The starting design was a 91-residue minibinder, modelled against a bacterial PD-(D/E)XK endonuclease-like domain-containing protein. Structures and outcomes alike were computed, never measured in an assay, so every verdict below is a prediction.

Target sequence: MNNSDDILPGYARVTEVLQPYTSFDGIDPAVLAKAADRGTRVHKYCELYTQNLLIEKVEDDCRPYVESFVQWFDTMVEEVWVSEMRLSCSKYLITGKLDMVATIKGDKTETLIDLKTPQQASLSWQLQTAAYRYLMRASQGIEISRRICLLLDREGKLPKIVEYTHHEADERLFLGAVELFHFFK

Starting design: DEKKKKTAEQFYEFQFKNLENLIKQIANIDEGHPFFYRRKDYVLAVDRSIRAFERLSEFLDEVGVDDPDLKKQIEDDIKILREAKEYLESQ

Computed backbone of the complex, before any changes:
Amino acid sequence: MNNSDDILPGYARVTEVLQPYTSFDGIDPAVLAKAADRGTRVHKYCELYTQNLLIEKVEDDCRPYVESFVQWFDTMVEEVWVSEMRLSCSKYLITGKLDMVATIKGDKTETLIDLKTPQQASLSWQLQTAAYRYLMRASQGIEISRRICLLLDREGKLPKIVEYTHHEADERLFLGAVELFHFFK
Amino acid sequence: DEKKKKTAEQFYEFQFKNLENLIKQIANIDEGHPFFYRRKDYVLAVDRSIRAFERLSEFLDEVGVDDPDLKKQIEDDIKILREAKEYLESQ
Repeated sequence: MNNSDDILPGYARVTEVLQPYTSFDGIDPAVLAKAADRGTRVHKYCELYTQNLLIEKVEDDCRPYVESFVQWFDTMVEEVWVSEMRLSCSKYLITGKLDMVATIKGDKTETLIDLKTPQQASLSWQLQTAAYRYLMRASQGIEISRRICLLLDREGKLPKIVEYTHHEADERLFLGAVELFHFFK
Repeated sequence: DEKKKKTAEQFYEFQFKNLENLIKQIANIDEGHPFFYRRKDYVLAVDRSIRAFERLSEFLDEVGVDDPDLKKQIEDDIKILREAKEYLESQ
């Protein structure tokens, strides 16, 4: 596993590759920046919880999202294989950090789970989770059979689940975007 | 194969690090933490960790990795977690 932040020159992050296809049209830039900051902090709290690290205080604006995650995590996750794992592929010069691979109650195999705080799904999430599925196979030899985004609830209720099932097609689209990214860079 | 053995070792390191983090929190349980302070939440975390080590042991069998030392380490870690669970439940 590559735990290092030694990112060779020329590597692109999954989110960089997908940035041109991520739309925030019609959103006040100040509102967007505030939401992005909150999402980053929520993501960190969820990481700490998943890895059994100390959480001394959860900021008030983050608390409902973190409670949404914890409520789901405690009832639905049977075990966690990895969280916050950096994956890289030298063939395509791409890198990404997945949120979590875990077994959900009732399943026999592990699921790739990506945490989101926006209340509406984005098409780019479909390709983002496909990118992590590709990276798990290419770098670790592990075939992921299920991909979800977990939309954390701003009022602390159970998260909404968005599941993507067209794995091979989505991976082909993502890899095409990678080729275009490097071609125009 | 060698890639699957390396992957198993990486997954083990993740599990062991999470075990260490969990044991530290349990050792300091009486100091009180605002979010992860209930004994029920710690028992859930211990059970998840036990299942993760058990799943990793199954994974070794599934991918044909023969590593008796790693299997022994997994068994010892599960024993540590069971002892932690007994402690939590005795309070």

The binder met the target through two helices and the loop between them. Its first helix ran along the target strand holding Val80, Trp81 and Val82. Phe11 and Phe14 lay against that strand, and the side chain of Gln15 hydrogen-bonded to its backbone. At one end of this helix, Lys3, Lys4 and Thr7 reached the target's Ala138–Ile142 region; at the other, Asn21 and Gln25 hydrogen-bonded to backbone around the target's Gln51–Leu53. The loop placed Phe35 and Phe36 near the target's Tyr49, Val58, Val66 and Val70. The second helix brought Arg48, Arg51 and Arg55 to the acidic residues Asp74, Glu78 and Glu110, while its Asp41 sat close to Asp74, a like charge.

### Asparagine in place of Arg51, isoleucine in place of Phe59

The variant with both second-helix swaps was predicted to bind the target far worse, and the starting design remained the running best. Arg51 had formed a salt bridge with the target's Glu78 and a side-chain hydrogen bond to that residue's backbone. Asn51 kept the hydrogen bond but not the salt bridge. Phe59 had rested on the target's Trp81 and Ile142; Ile59 kept only Trp81. The loss of positive charge opposite Glu78 probably contributed, though the two swaps were not separated.

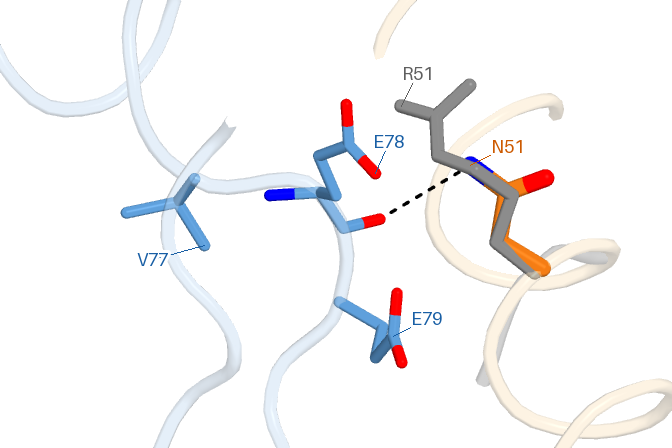
Close-up of asparagine in place of Arg51, with the old side chain in gray, the new one in orange and the target's Val77, Glu78 and Glu79 in blue. In every panel, a dashed line is a polar contact in that particular model; only those that persist from model to model count as bonds in the text.

### Serine in place of Lys3, phenylalanine in place of Arg55

Introduced into the binder together, these swaps gave a predicted affinity that was badly compromised, and neither was kept. Lys3, near the start of the first helix, had hydrogen-bonded to the backbone of the target's Ala138 and lain against Gln140; Ser3 did neither. On the second helix, Arg55 had paired with the target's Glu110 while covering Glu79 and Trp81. Phe55 still touched Trp81, but an uncharged ring cannot replace a salt bridge, which is a likely part of the loss. Thr7 also lost its hydrogen bond to the side chain of the target's Gln140.

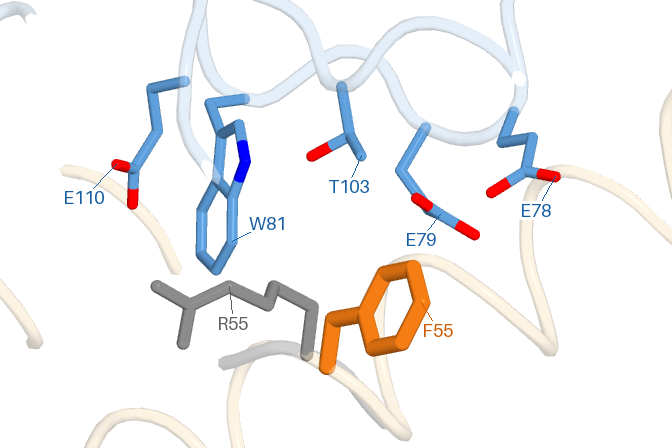
Close-up of phenylalanine in place of Arg55, with the target's Glu78, Glu79, Trp81, Thr103 and Glu110.

### Leucine in place of Lys4, glutamine in place of Asp41

With leucine at position 4 and glutamine at position 41, the design was probably tighter than the running best, by prediction, and it became the new running best. Lys4, on the first helix, had hydrogen-bonded to the backbone of the target's Gly141; Leu4 gave that up and lay against the same glycine. At the start of the second helix, Asp41 had faced the target's Asp74. Gln41 made only loose contact there, but removing the like charge plausibly helped. Which swap mattered more could not be told. Both were carried forward.

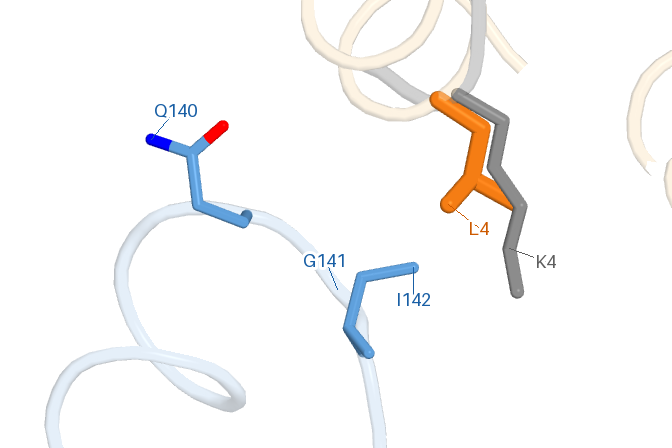
Close-up of leucine in place of Lys4, with the target's Gln140, Gly141 and Ile142.

### Leucine in place of Asn28, arginine in place of Tyr37

The variant carrying these two swaps showed no predicted gain or loss, so the running best stood. Residue 28, late in the first helix, had no lasting contact with the target before or after. Tyr37, in the loop, had lain against the target's Tyr49 and Ile55, its side chain hydrogen-bonding to the backbone of Leu53. Arg37 stayed against Tyr49 and hydrogen-bonded to that residue's backbone and to Asn52. One set of polar contacts replaced another, which may be why little changed.

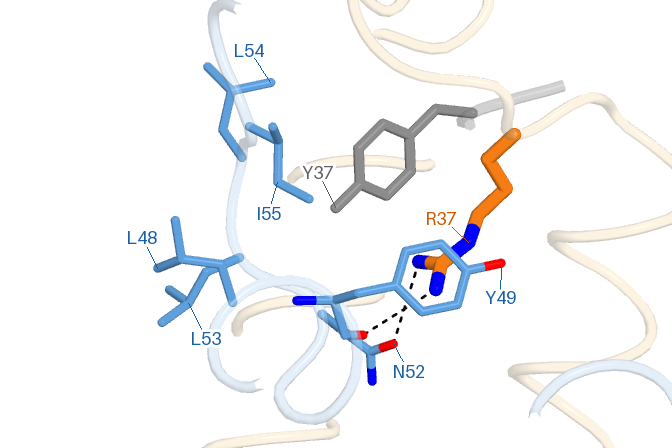
Close-up of arginine in place of Tyr37 in the design that also changed Asn28, with the target's Leu48, Tyr49, Asn52, Leu53, Leu54 and Ile55.

### Serine in place of Lys17, arginine in place of Tyr37

Introduced into the binder, this pair gave a predicted affinity that was conserved; neither swap was carried forward. Position 17, on the first helix, had no lasting target contact with either residue. Arg37 behaved differently from the previous design: here it held no lasting contact at all, so Tyr37's packing and its hydrogen bond to the backbone of the target's Leu53 were simply lost. That the outcome still held suggests that this loop position contributed little to the prediction.

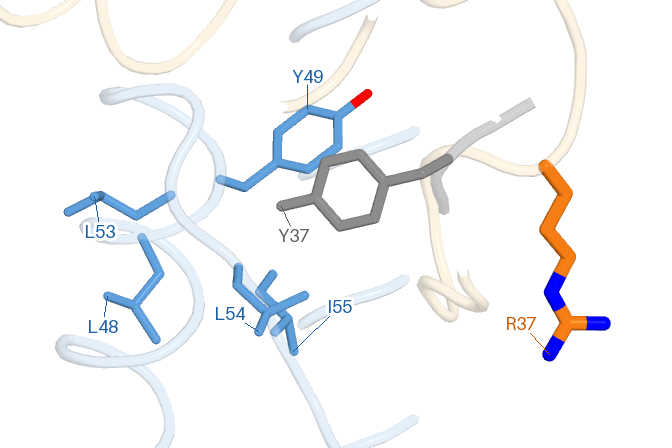
Close-up of arginine in place of Tyr37 in the design that also changed Lys17, with the target's Leu48, Tyr49, Leu53, Leu54 and Ile55.

### Glutamate in place of Lys3, methionine in place of Arg55

With glutamate at position 3 and methionine at position 55, the design was probably much looser than the running best, by prediction, and was set aside. The whole binder moved on the target. Glu3 left Ala138 and Gln140 and merely grazed the target's Val162, Glu163 and Tyr164. Met55 lay against Arg172 and Gly176 instead of Glu79 and Trp81. Methionine carries no charge to pair with Glu110, a plausible contributor to the loss, but Lys3 had changed too and the blame cannot be divided.

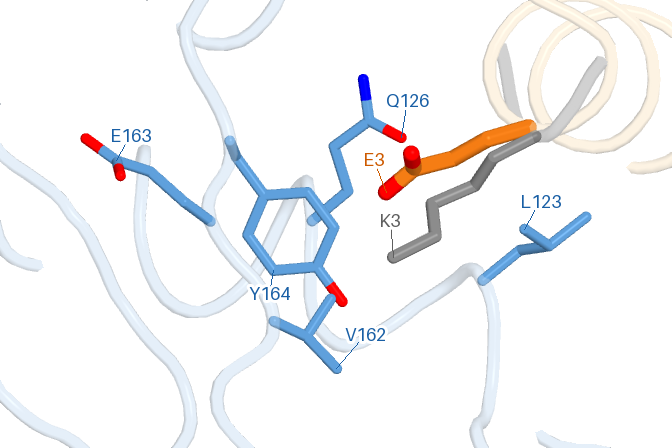
Close-up of glutamate in place of Lys3, with the old binder laid onto the new pose and the target's Leu123, Gln126, Val162, Glu163 and Tyr164.

### Leucine in place of Phe35, tryptophan in place of Phe59

The variant with these swaps was predicted to bind about as well as the running best, which was retained. In the loop, Phe35 had rested on the target's Val58 and Arg63; Leu35 only brushed Arg63. On the second helix, Trp59 covered the same target residues as Phe59 had, Trp81 and Ile142. Another aromatic side chain probably suited that greasy spot equally well. Arg48 lost its salt bridge with the target's Asp74 without a visible penalty.

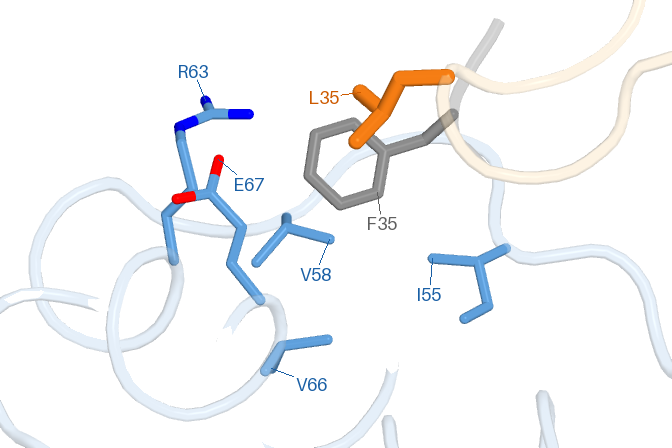
Close-up of leucine in place of Phe35, with the target's Ile55, Val58, Arg63, Val66 and Glu67.

### Aspartate in place of Asn21, methionine in place of Arg55

Introduced together, these swaps gave a predicted affinity that was severely compromised, and the running best was unchanged. The model found no placement of this variant that could be trusted, so its new contacts cannot be read. What was at stake is clearer: Asn21 had hydrogen-bonded to the backbone of the target's Gln51 and lain against Asn52 and Leu53, and Arg55 had bridged to Glu110. Methionine could not keep that charge pairing, which may explain part of the fall.

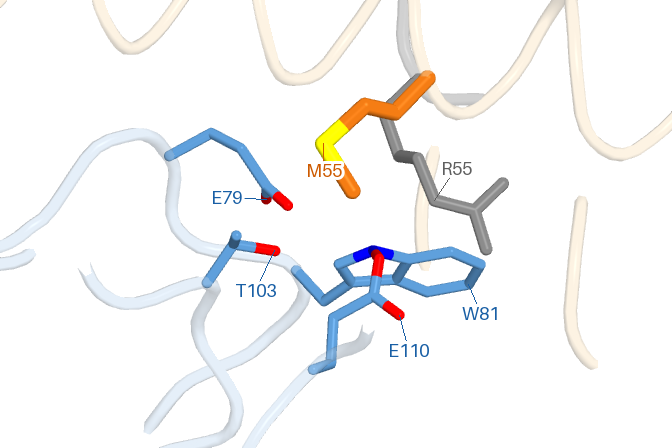
Close-up of methionine in place of Arg55, with the variant laid onto the earlier design's pose and the target's Glu79, Trp81, Thr103 and Glu110.

### Tyrosine in place of Phe14, asparagine in place of His33

With tyrosine at position 14 and asparagine at position 33, the design was probably indistinguishable from the running best, by prediction, and was not adopted. Phe14, in the middle of the first helix, had lain across the target's Gln51 and Val80 to Ser83. Tyr14 kept all of those contacts and added a hydrogen bond to Ser83. Asn33, in the loop, stayed against the target's Leu54 as His33 had. Retaining the aromatic ring probably preserved the main contact, while the extra hydrogen bond brought no visible gain.

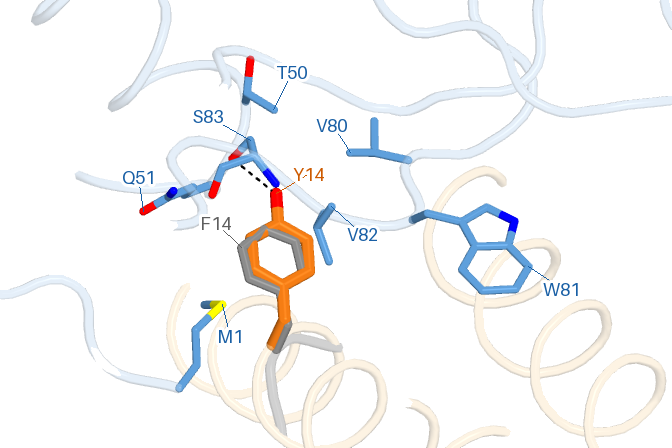
Close-up of tyrosine in place of Phe14, with the target's Met1, Thr50, Gln51, Val80, Trp81, Val82 and Ser83.

### Leucine in place of Asn21, isoleucine in place of Phe36

The variant with both swaps was predicted to bind the target worse, so neither was kept. Leu21, towards the end of the first helix, still touched the target's Leu53 but lost Asn52 and the side-chain hydrogen bond to the backbone of Gln51. In the loop, Phe36 had been enclosed by the target's Tyr49, Val66, Glu67 and Val70; Ile36 held no lasting contact. Leucine's inability to hydrogen-bond through its side chain may have hurt, but the loss of Phe36's contacts could equally account for the result.

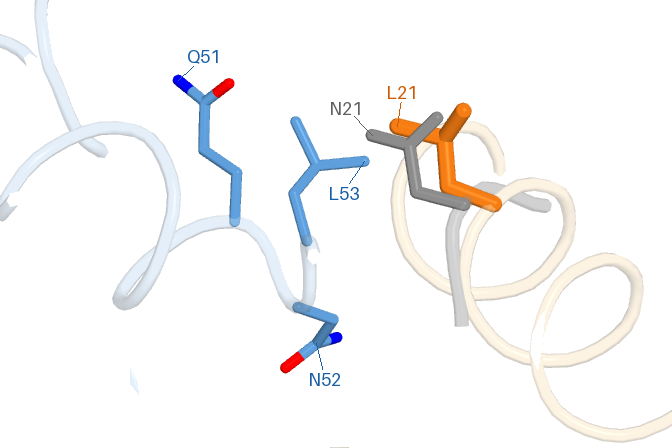
Close-up of leucine in place of Asn21, with the target's Gln51, Asn52 and Leu53.

### Threonine in place of Phe35, glycine in place of Ala52

Introduced into the running best, these swaps gave a predicted affinity that was improved, and both were carried forward in a new running best. Phe35 had rested on the target's Val58 and Arg63; Thr35 only skimmed Leu54 to Glu56. Gly52, on the second helix, made light contact with Glu79, much as Ala52 had. Neighbouring Phe36 gained packing and a backbone-to-backbone hydrogen bond with the target's Ile55, while Arg48 lost its salt bridge with Asp74. The contacts do not settle why the balance was favorable, or which swap was responsible.

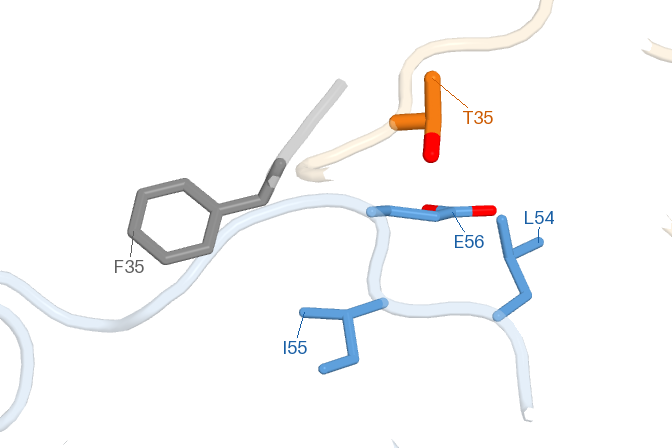
Close-up of threonine in place of Phe35, with the old binder laid onto the new pose and the target's Leu54, Ile55 and Glu56.

### Valine in place of Gln25, methionine in place of Phe59

With valine at position 25 and methionine at position 59, the design was probably looser than the running best, by prediction, and was dropped. Gln25, near the end of the first helix, had hydrogen-bonded through its side chain to the backbone of the target's Asn52 and Leu53 and lain against Leu54. Val25, whose side chain cannot hydrogen-bond, made only slight contact with Asn52 and Ile55, a likely part of the loss. Met59 kept Trp81 but lost Ile142, so it may have contributed as well.

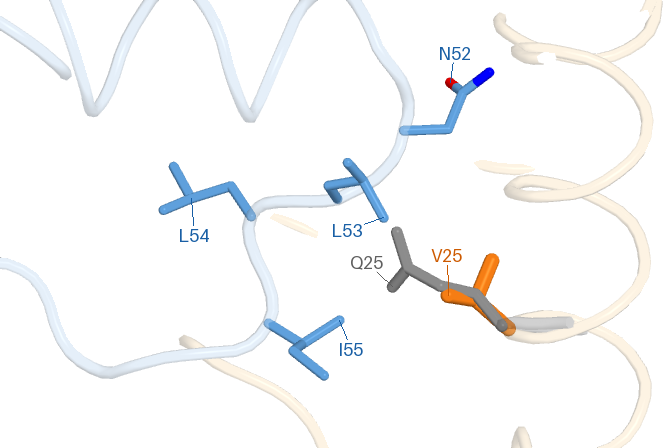
Close-up of valine in place of Gln25, with the target's Asn52, Leu53, Leu54 and Ile55.

### Arginine in place of Asn18, leucine in place of Asn21

The variant with these first-helix swaps was predicted to bind worse, and the running best stayed in place. Arg18 kept the contact with the target's Gln51 and the backbone hydrogen bond to Asn52, and added side-chain hydrogen bonds to Asn52 and to the backbone of Thr50. Leu21 lost the hydrogen bond to the backbone of Gln51 and kept only faint contact with Gln51 and Asn52. Since position 18 gained contacts, the loss of polarity at position 21 is the likelier cause, though not a proven one.

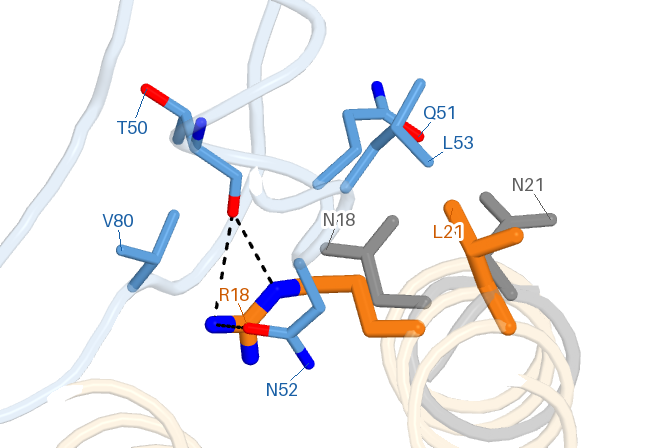
Close-up of arginine in place of Asn18 and leucine in place of Asn21, with the target's Thr50, Gln51, Asn52, Leu53 and Val80.

### Isoleucine in place of Lys3, arginine in place of His33

Introduced together, these swaps gave a predicted affinity that was conserved, and the running best was kept. Ile3 lost the hydrogen bond to the backbone of the target's Ala138 but still lay against Gln140. That remaining contact may have been enough at this end of the helix. In the loop, His33 had no lasting contact in the running best, whereas Arg33 lay against the target's Leu54, without any visible benefit.

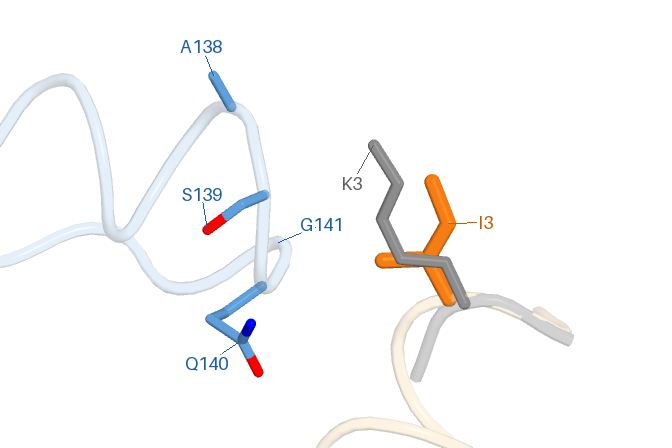
Close-up of isoleucine in place of Lys3, with the target's Ala138, Ser139, Gln140 and Gly141.

### Tyrosine in place of Phe36, lysine in place of Arg55

With tyrosine at position 36 and lysine at position 55, the design was probably indistinguishable from the running best, by prediction, and was not carried forward. Tyr36 kept its backbone hydrogen bond with the target's Ile55 and its packing against Ile55, Val58 and Val70, losing only Tyr49. Lys55 still covered Glu79 and Trp81, kept the salt bridge with Glu110 and added a hydrogen bond to the backbone of Lys108. Keeping an aromatic ring at one position and a positive charge at the other probably preserved the interface.

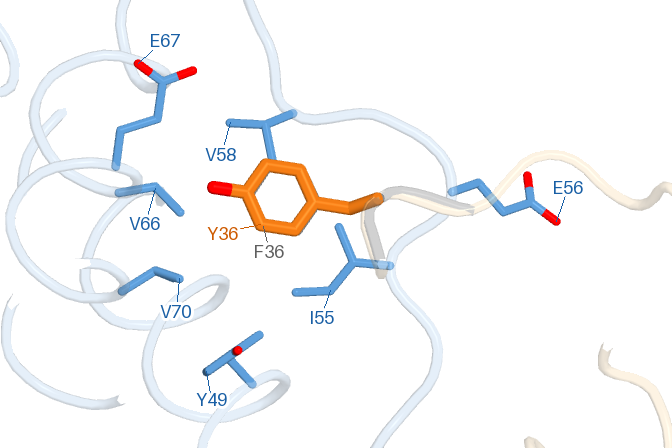
Close-up of tyrosine in place of Phe36, with the target's Tyr49, Ile55, Glu56, Val58, Val66, Glu67 and Val70.

### Methionine in place of Leu4, glutamate in place of Gln15

The variant with these two first-helix swaps was predicted to bind far worse, and neither was adopted. The binder shifted on the target. Leu4 had lain against the target's Gly141, and Gln15 had hydrogen-bonded to the backbone of Val80 and Trp81; Met4 and Glu15 had no lasting contact. Glutamate brought a negative charge towards a strand that also carries Glu78 and Glu79, a plausible reason for the loss, though the share due to Met4 is unknown.

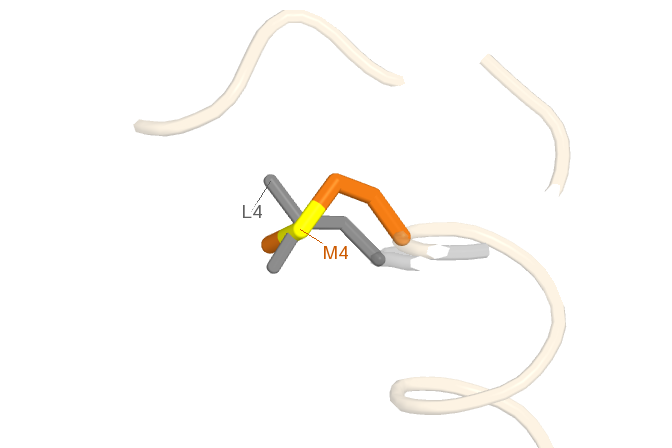
Close-up of methionine in place of Leu4, with the old binder laid onto the new pose and no target residue close enough to be drawn.

### The overall best design

The overall best was the running best that carried Leu4, Gln41, Thr35 and Gly52. It was predicted to bind better than the starting design, with a confidently modelled interface.

Final design: DEKLKKTAEQFYEFQFKNLENLIKQIANIDEGHPTFYRRKQYVLAVDRSIRGFERLSEFLDEVGVDDPDLKKQIEDDIKILREAKEYLESQ

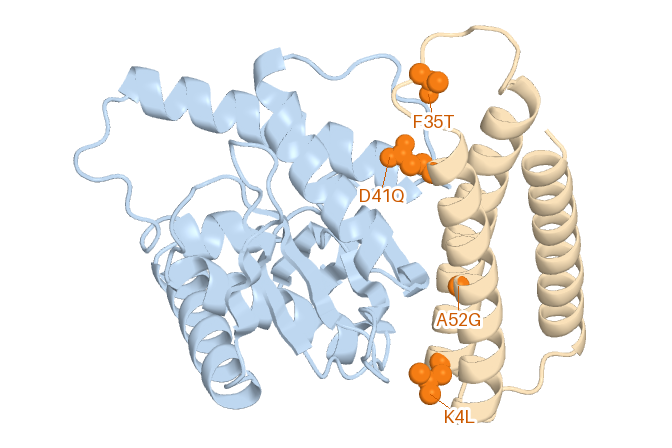
The whole final complex, with the target in pale blue, the binder in pale orange and the side chains that differ from the start as orange spheres.

### What this target wants from a binder

The predictions favor a positive charge at binder position 55, opposite the target's Glu110. Lysine served as well as arginine, while both designs with methionine and the one with phenylalanine fell far behind, always alongside a second swap. Arginine at position 51, facing Glu78, also looks worth keeping, on the evidence of one paired trial. The salt bridge between Arg48 and Asp74 seems less critical, since it came and went without a matching change in outcome.

Along the first helix, the predictions favor polar side chains that reach the target's backbone: Gln15 at Val80 and Trp81, Asn21 at Gln51, and Gln25 at Asn52 and Leu53. Leucine at position 21 accompanied a loss twice; the evidence at 15 and 25 comes from single paired trials. Position 3 tolerated isoleucine, so its hydrogen bond appears dispensable.

Aromatic side chains suit positions 14, 36 and 59. Tyrosine was tolerated at the first two and tryptophan at the third, whereas isoleucine at 36, and isoleucine or methionine at 59, appeared only in losing pairs. Position 35 needs no large aromatic, and position 37 accepted arginine twice.

What to avoid is new negative charge near the target's acidic patches, and greasy replacements for side chains that hydrogen-bond to its backbone. Leucine at position 4 with glutamine at 41, and threonine at 35 with glycine at 52, are best treated as favorable pairs, because their separate effects remain unknown.